The starting design is a 116-residue nanobody, modelled against a largely helical face of the ribonuclease VapC from Rhizobiaceae. Every structure and every effect on binding here is a computed prediction, not a measurement.

Target sequence: MIILDTNVVSEPLRKMPSERVLAWLDAQPAEALYLTTITAAEILSGMAIMPDGRRKDTLREALEHLLSTVFRGRILPFDMQAAREFAVISQKAREKGAGVGLADAQIAAIAVATGFSVATRDVTPFTASGLHVINPWTA

Starting nanobody: EVQLVESGGGLVQAGGSLGLSCSASGLIFGISMMGWYRQAPGKQREFVARITPLGDTNYADTVKGRFTISRDNAKNTVYLQMNSLKPEDTAVYYCSSREGPLRSYWGQGTLVTVSS

A model of the two together, with the target as the first chain:
Amino acid sequence: MIILDTNVVSEPLRKMPSERVLAWLDAQPAEALYLTTITAAEILSGMAIMPDGRRKDTLREALEHLLSTVFRGRILPFDMQAAREFAVISQKAREKGAGVGLADAQIAAIAVATGFSVATRDVTPFTASGLHVINPWTA
Amino acid sequence: EVQLVESGGGLVQAGGSLGLSCSASGLIFGISMMGWYRQAPGKQREFVARITPLGDTNYADTVKGRFTISRDNAKNTVYLQMNSLKPEDTAVYYCSSREGPLRSYWGQGTLVTVSS
């Protein structure tokens, strides 16, 4: 089971997506791929600030389908177990002097709480937590 | 079920032009990333062209300036216009579709043969 970080989820929507990332996604069973509510919040927020028009409307339709149909039952919440893991992750990062973004630490916490792997472009925030981390840009 | 049906393949002389089309069903076309790949005998399938739901296009370096991808959302159809064809463009051309981070669906392919 693999949690897709926001950069992996967003790559197919970019103007010039990486062929390597697309090939990696093609090799994965659909039922093995998970999102988090953290990623959902990030992609919905990014869409909400777009100028009104055809591009925003197309993205809204794509995101609604993604969240309500494609990943139905596979969007992991930031719950109390994740909150406890987040505290541990944040303290360890602070002890090492490592800057970890809030969203990355929350996703890492969900991954630790569920035992799932993480697919991401930036492995550094996740490897410190003992997670199995996949970088689809180099895999 | 998703179905992608390519058409327009055939035999053409070098320097000529050919238009491919791909009709899609069983998917939400307007939010799908559509693409063309090709596979020559004994070779790996390679990327040719892609068009995102937002209308942005990419091309392989080997076809840039000669091939044009376009889409017609009203007809659920993606097109590949191939100009200045070369013998090395000879391949089976496959239509692809993708909804977000999920795996692609593929058509059965249409053969393009470019004679010298």

Residues are numbered sequentially along each chain, not by an antibody scheme. The binder's CDR3 sets P101 into a hydrophobic patch formed by target L4, L25, L66 and F71, while binder R98 and S104 make polar bonds to target D26. Another target acid, E19, is held by binder Y37, F47 and R50. CDR1 leans on the target helix carrying E61, A62 and H65, and CDR2 reaches target R55 through L54 and D56. This design is the first incumbent, the best so far, on which the next variant is built.

## Variant 1: P53->G/G100->L

After P53->G/G100->L, the binder is predicted to lose affinity relative to the incumbent. Position 53 only grazes target T58 with either residue. The new leucine brushes target P12, L13, L66 and V70 without settling against them, and binder P101 loses target L4. Glycine may loosen CDR2, but the two effects cannot be separated, and neither substitution is kept.

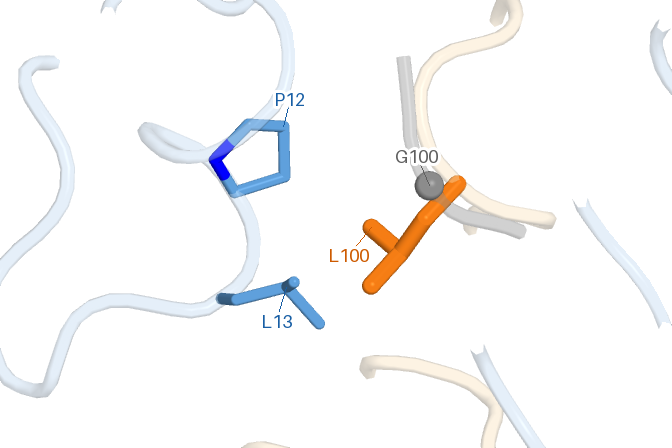
G100->L near target P12 and L13, with the old residue in gray, the new side chain in orange and the target in blue. Each close-up shows one of several predicted models, with close polar atoms joined by dashes; a bond that most other predictions lack is treated as absent in the text.

## Variant 2: E99->F

Under E99->F, predicted binding is better. This CDR3 position trades a hydrogen bond to target H65 for packing against target A62, H65, L66 and V70. That mostly nonpolar stretch of helix probably suits an aromatic ring better than a charged carboxylate. Elsewhere, binder L54 gains target R54 and binder L102 leaves target A30. F99 joins the incumbent.

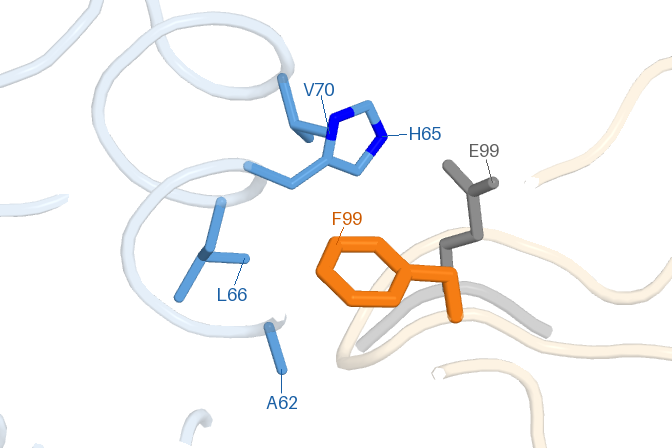
E99->F with target A62, H65, L66 and V70.

## Variant 3: S104->T

Following S104->T, the target should be bound about as well as by the incumbent. Threonine retains a hydroxyl, and both the side-chain and backbone hydrogen bonds to target D26 survive. Binder R103 slips off that aspartate at no evident cost. The incumbent keeps serine.

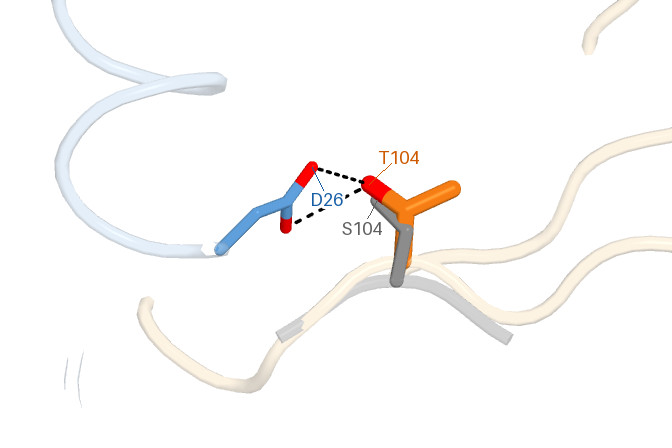
S104->T beside target D26.

## Variant 4: D56->S/P101->N

Once D56->S/P101->N is introduced, the modelled interaction weakens sharply. In the incumbent, D56 forms a salt bridge with target R55 and rests on target K15, while P101 occupies the hydrophobic patch. The variant cannot be placed reliably on the target, so its new contacts are unknown. Losing the charge, the nonpolar ring or both could be responsible, and the pair is dropped.

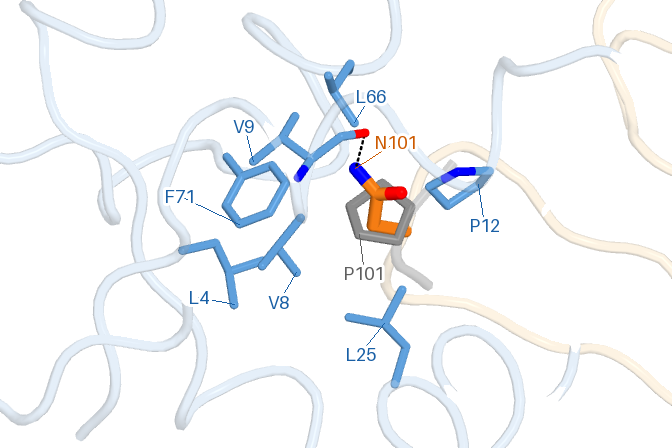
P101->N with target residues including L4, L25, L66 and F71.

## Variant 5: L102->T

L102->T leaves predicted binding about where it is. The CDR3 leucine lies against target V70, whereas threonine only skims target L25, D26 and V70. Binder P101 picks up target V9, and binder R103 loses target D26. The leucine's contact seems either modest in value or compensated nearby. The incumbent is unchanged.

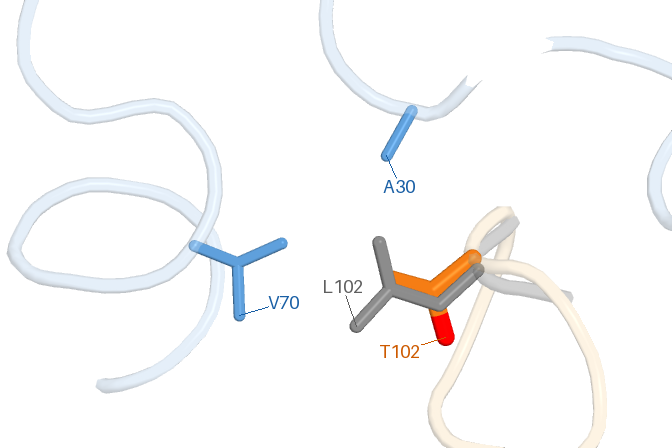
L102->T with target A30 and V70.

## Variant 6: L54->S/G100->L

Given L54->S/G100->L, the variant is expected to fall far short of the incumbent. L100 now packs against target L13, A62 and L66, and binder R98 gains target P12. In CDR2, however, leucine's contacts with target R54, R55 and T58 shrink to serine's faint touch on R55. That loss plausibly outweighs the new packing, though neither substitution is tested alone. Both are discarded.

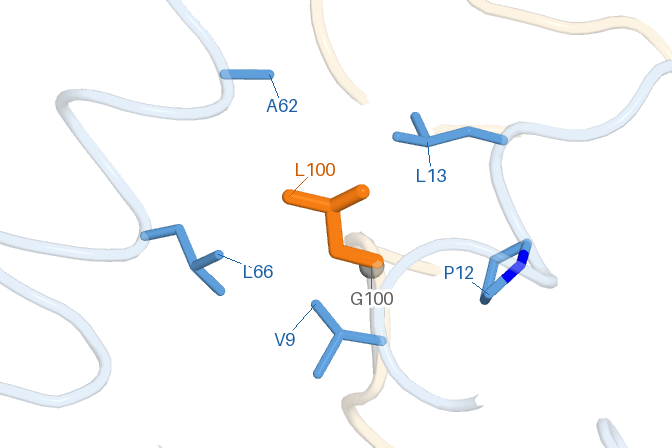
G100->L with target V9, P12, L13, A62 and L66.

## Variant 7: I28->M/R103->M

After I28->M/R103->M, the binder shows a large loss in computed affinity. In CDR1, M28 keeps target H65 and adds E61. In CDR3, M103 gives up target D26 and hardly reaches V70, while binder S104 loses its backbone hydrogen bond to D26. Binder L102 gains target A30, L33 and F71, suggesting that the loop shifts away from the aspartate. That may be the cost, but M28 cannot be cleared, and neither is kept.

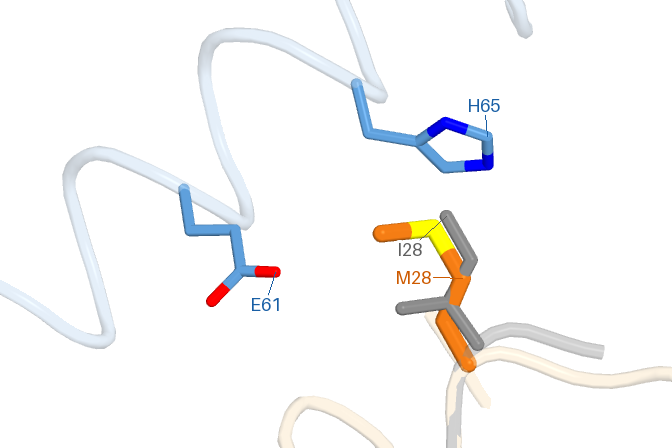
I28->M with target E61 and H65.

## Variant 8: P101->N

Under P101->N alone, predicted binding is far worse. Proline's contacts with target L4, L25, L66 and F71 vanish, and asparagine finds no lasting partner. Binder F99 also loses target V70 and binder R103 loses target D26, although binder L102 gains target L33 and F71. A polar amide is probably a poor match for this patch, and proline's rigidity may also shape the loop. This substitution could by itself account for the large drop in variant 4. P101 stays.

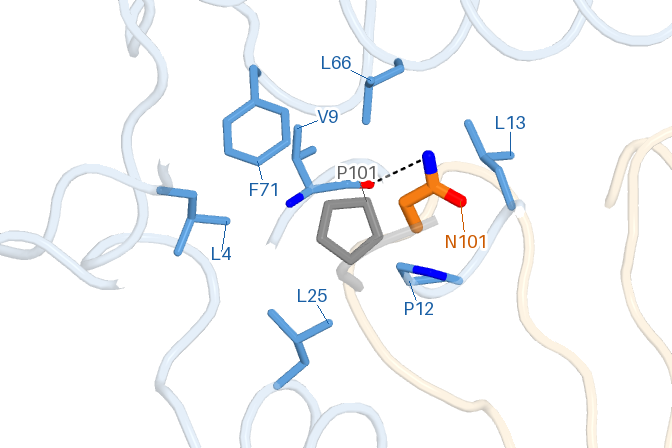
P101->N with target residues including L4, V9, L25, L66 and F71.

## Variant 9: L54->F

What L54->F does to predicted binding is strengthen it. The ring keeps target R55 and T58 and exchanges target R54 for the hydrophobic L59. A large nonpolar side chain appears to suit this site, which also fits the decline when serine is here in variant 6. The incumbent now carries F54 and F99.

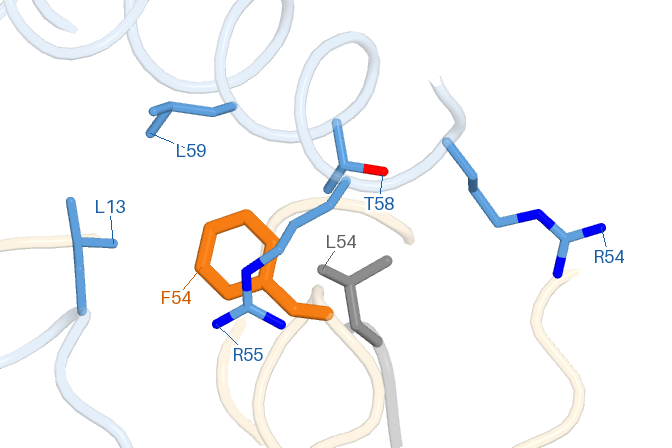
L54->F with target L13, R54, R55, T58 and L59.

## Variant 10: P53->L/G100->L

Given P53->L/G100->L, the variant is expected to surpass the incumbent. Two positions that scarcely met the target now press against it: L53 on target L13 and T58, and L100 on target L13, A62 and L66. Binder F54 also reaches L13, while binder R98 and P101 gain target P12 and V9, respectively.

The likely benefit is a hydrophobic cluster in which CDR2 and CDR3 close around target L13. G100->L also appears in two losing variants, so any value it has may depend on its CDR2 neighbours. The credit belongs to the pair, and both enter the incumbent.

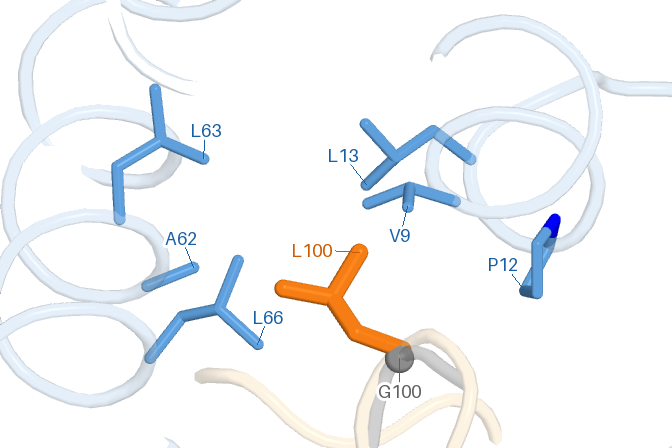
G100->L with target V9, P12, L13, A62, L63 and L66.

## Variant 11: T57->P

Following T57->P, the target is predicted to be bound about as well as before. Either residue makes only glancing contact with target K15, so this CDR2 position seems to have little at stake. The incumbent retains threonine.

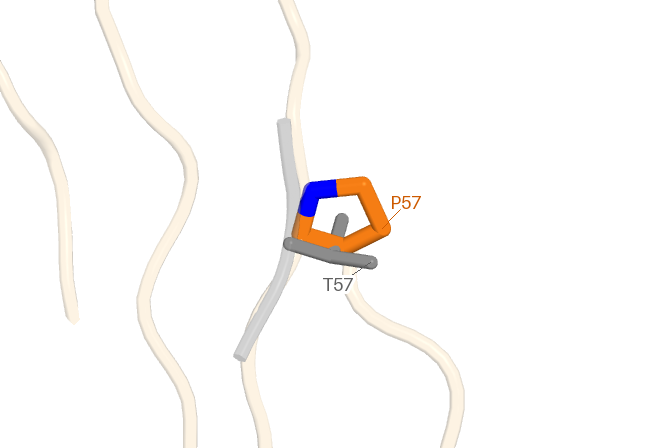
T57->P, with no target residue close enough to be drawn.

## Variant 12: S104->I

Once S104->I is introduced, the computed interaction weakens greatly. Isoleucine still touches target D26, but both hydrogen bonds to it disappear. Binder R98 also loses target P12 and its bond to the backbone of target L22, and new CDR2 contacts do not make up the difference. Since threonine, also branched, is tolerated in variant 3, the missing hydroxyl is a likely cause, perhaps along with the extra bulk. S104 stays.

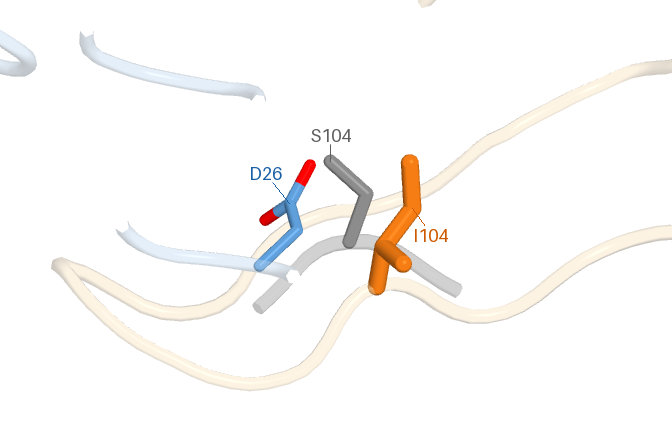
S104->I beside target D26.

## Variant 13: M33->F

The predicted effect of M33->F is to weaken binding. This CDR1 methionine spans target P12 and L22. Phenylalanine keeps P12 but swaps L22 for target L13, which binder L53 then loses. The rigid ring may intrude on a cluster that is already well filled, and it is not kept.

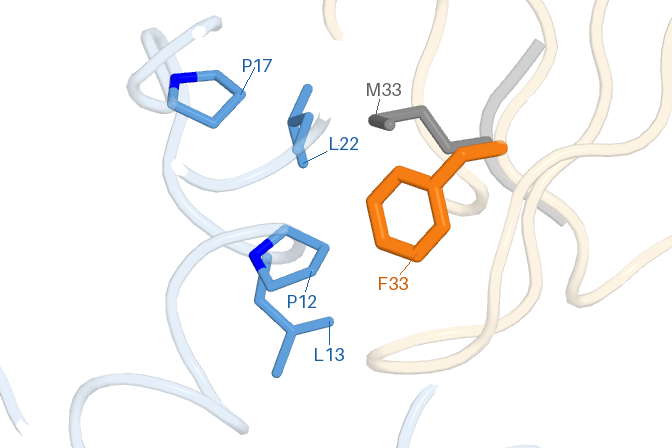
M33->F with target P12, L13, P17 and L22.

## Variant 14: L100->Y

Given L100->Y, the variant is expected to fall short of the incumbent. Tyrosine hydrogen-bonds to the backbone of target V9 and lies against target V9, P12, L13 and L66, but gives up A62. Binder M33, F47 and F99 also lose target L22, E19 and A62, respectively. The larger side chain seems to gain locally while disturbing the wider fit, so leucine remains.

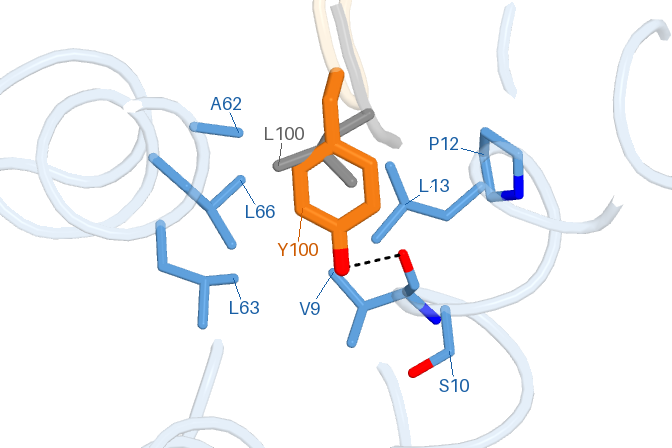
L100->Y with target residues including V9, P12, L13, A62 and L66.

## Variant 15: L102->F

After L102->F, the binder is predicted to lose affinity. The ring keeps target V70 but trades F71 for L33, while binder M33 loses target L22 and binder F54 loses target L13. With the smaller threonine tolerated earlier, excess bulk is a plausible explanation. The substitution is dropped.

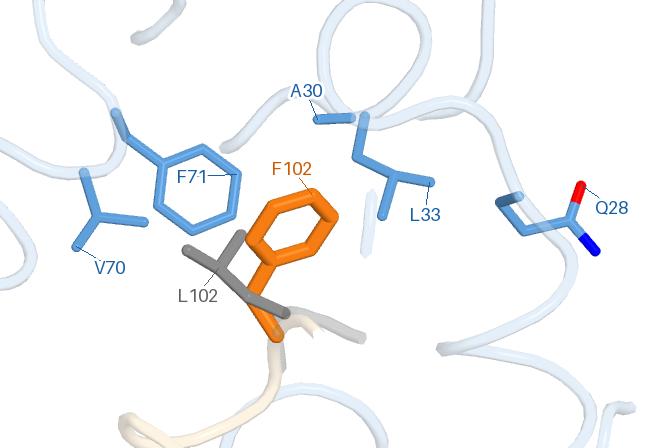
L102->F with target Q28, A30, L33, V70 and F71.

## The final design and what the target wants

The best design overall is variant 10, which carries P53->L/L54->F/E99->F/G100->L. It is predicted to bind far better than the start, with a confidently modelled interface.

Final sequence: EVQLVESGGGLVQAGGSLGLSCSASGLIFGISMMGWYRQAPGKQREFVARITLFGDTNYADTVKGRFTISRDNAKNTVYLQMNSLKPEDTAVYYCSSRFLPLRSYWGQGTLVTVSS

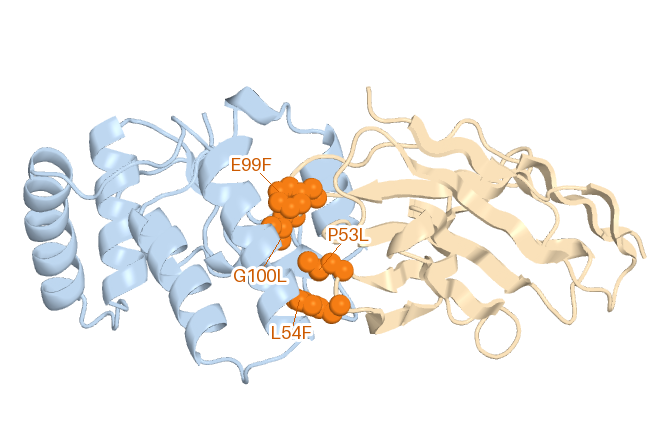
The final complex, with the target in pale blue, the binder in pale orange and the side chains that differ from the start as orange spheres.

The predictions favor a binder that covers this target's nonpolar surface with well-fitted hydrophobic side chains. Binder P101 belongs in the patch around target L4, L25, L66 and F71, and an aromatic ring at 99 suits the target helix from A62 to V70. Phenylalanine at 54, with leucines placed together at 53 and 100, surrounds target L13.

Around that core, they favor keeping the polar partners, especially a small hydroxyl side chain at binder 104 for target D26. The final model also retains binder R98 and R103 at D26, binder Y37 and R50 at target E19, and binder D56 at target R55, though none of these is tested alone. The predictions disfavor asparagine at 101, isoleucine at 104 and, less certainly, glycine at 53 or serine at 54. They also disfavor aromatic rings at 33, 100 and 102, where new local contacts come with losses elsewhere in the interface.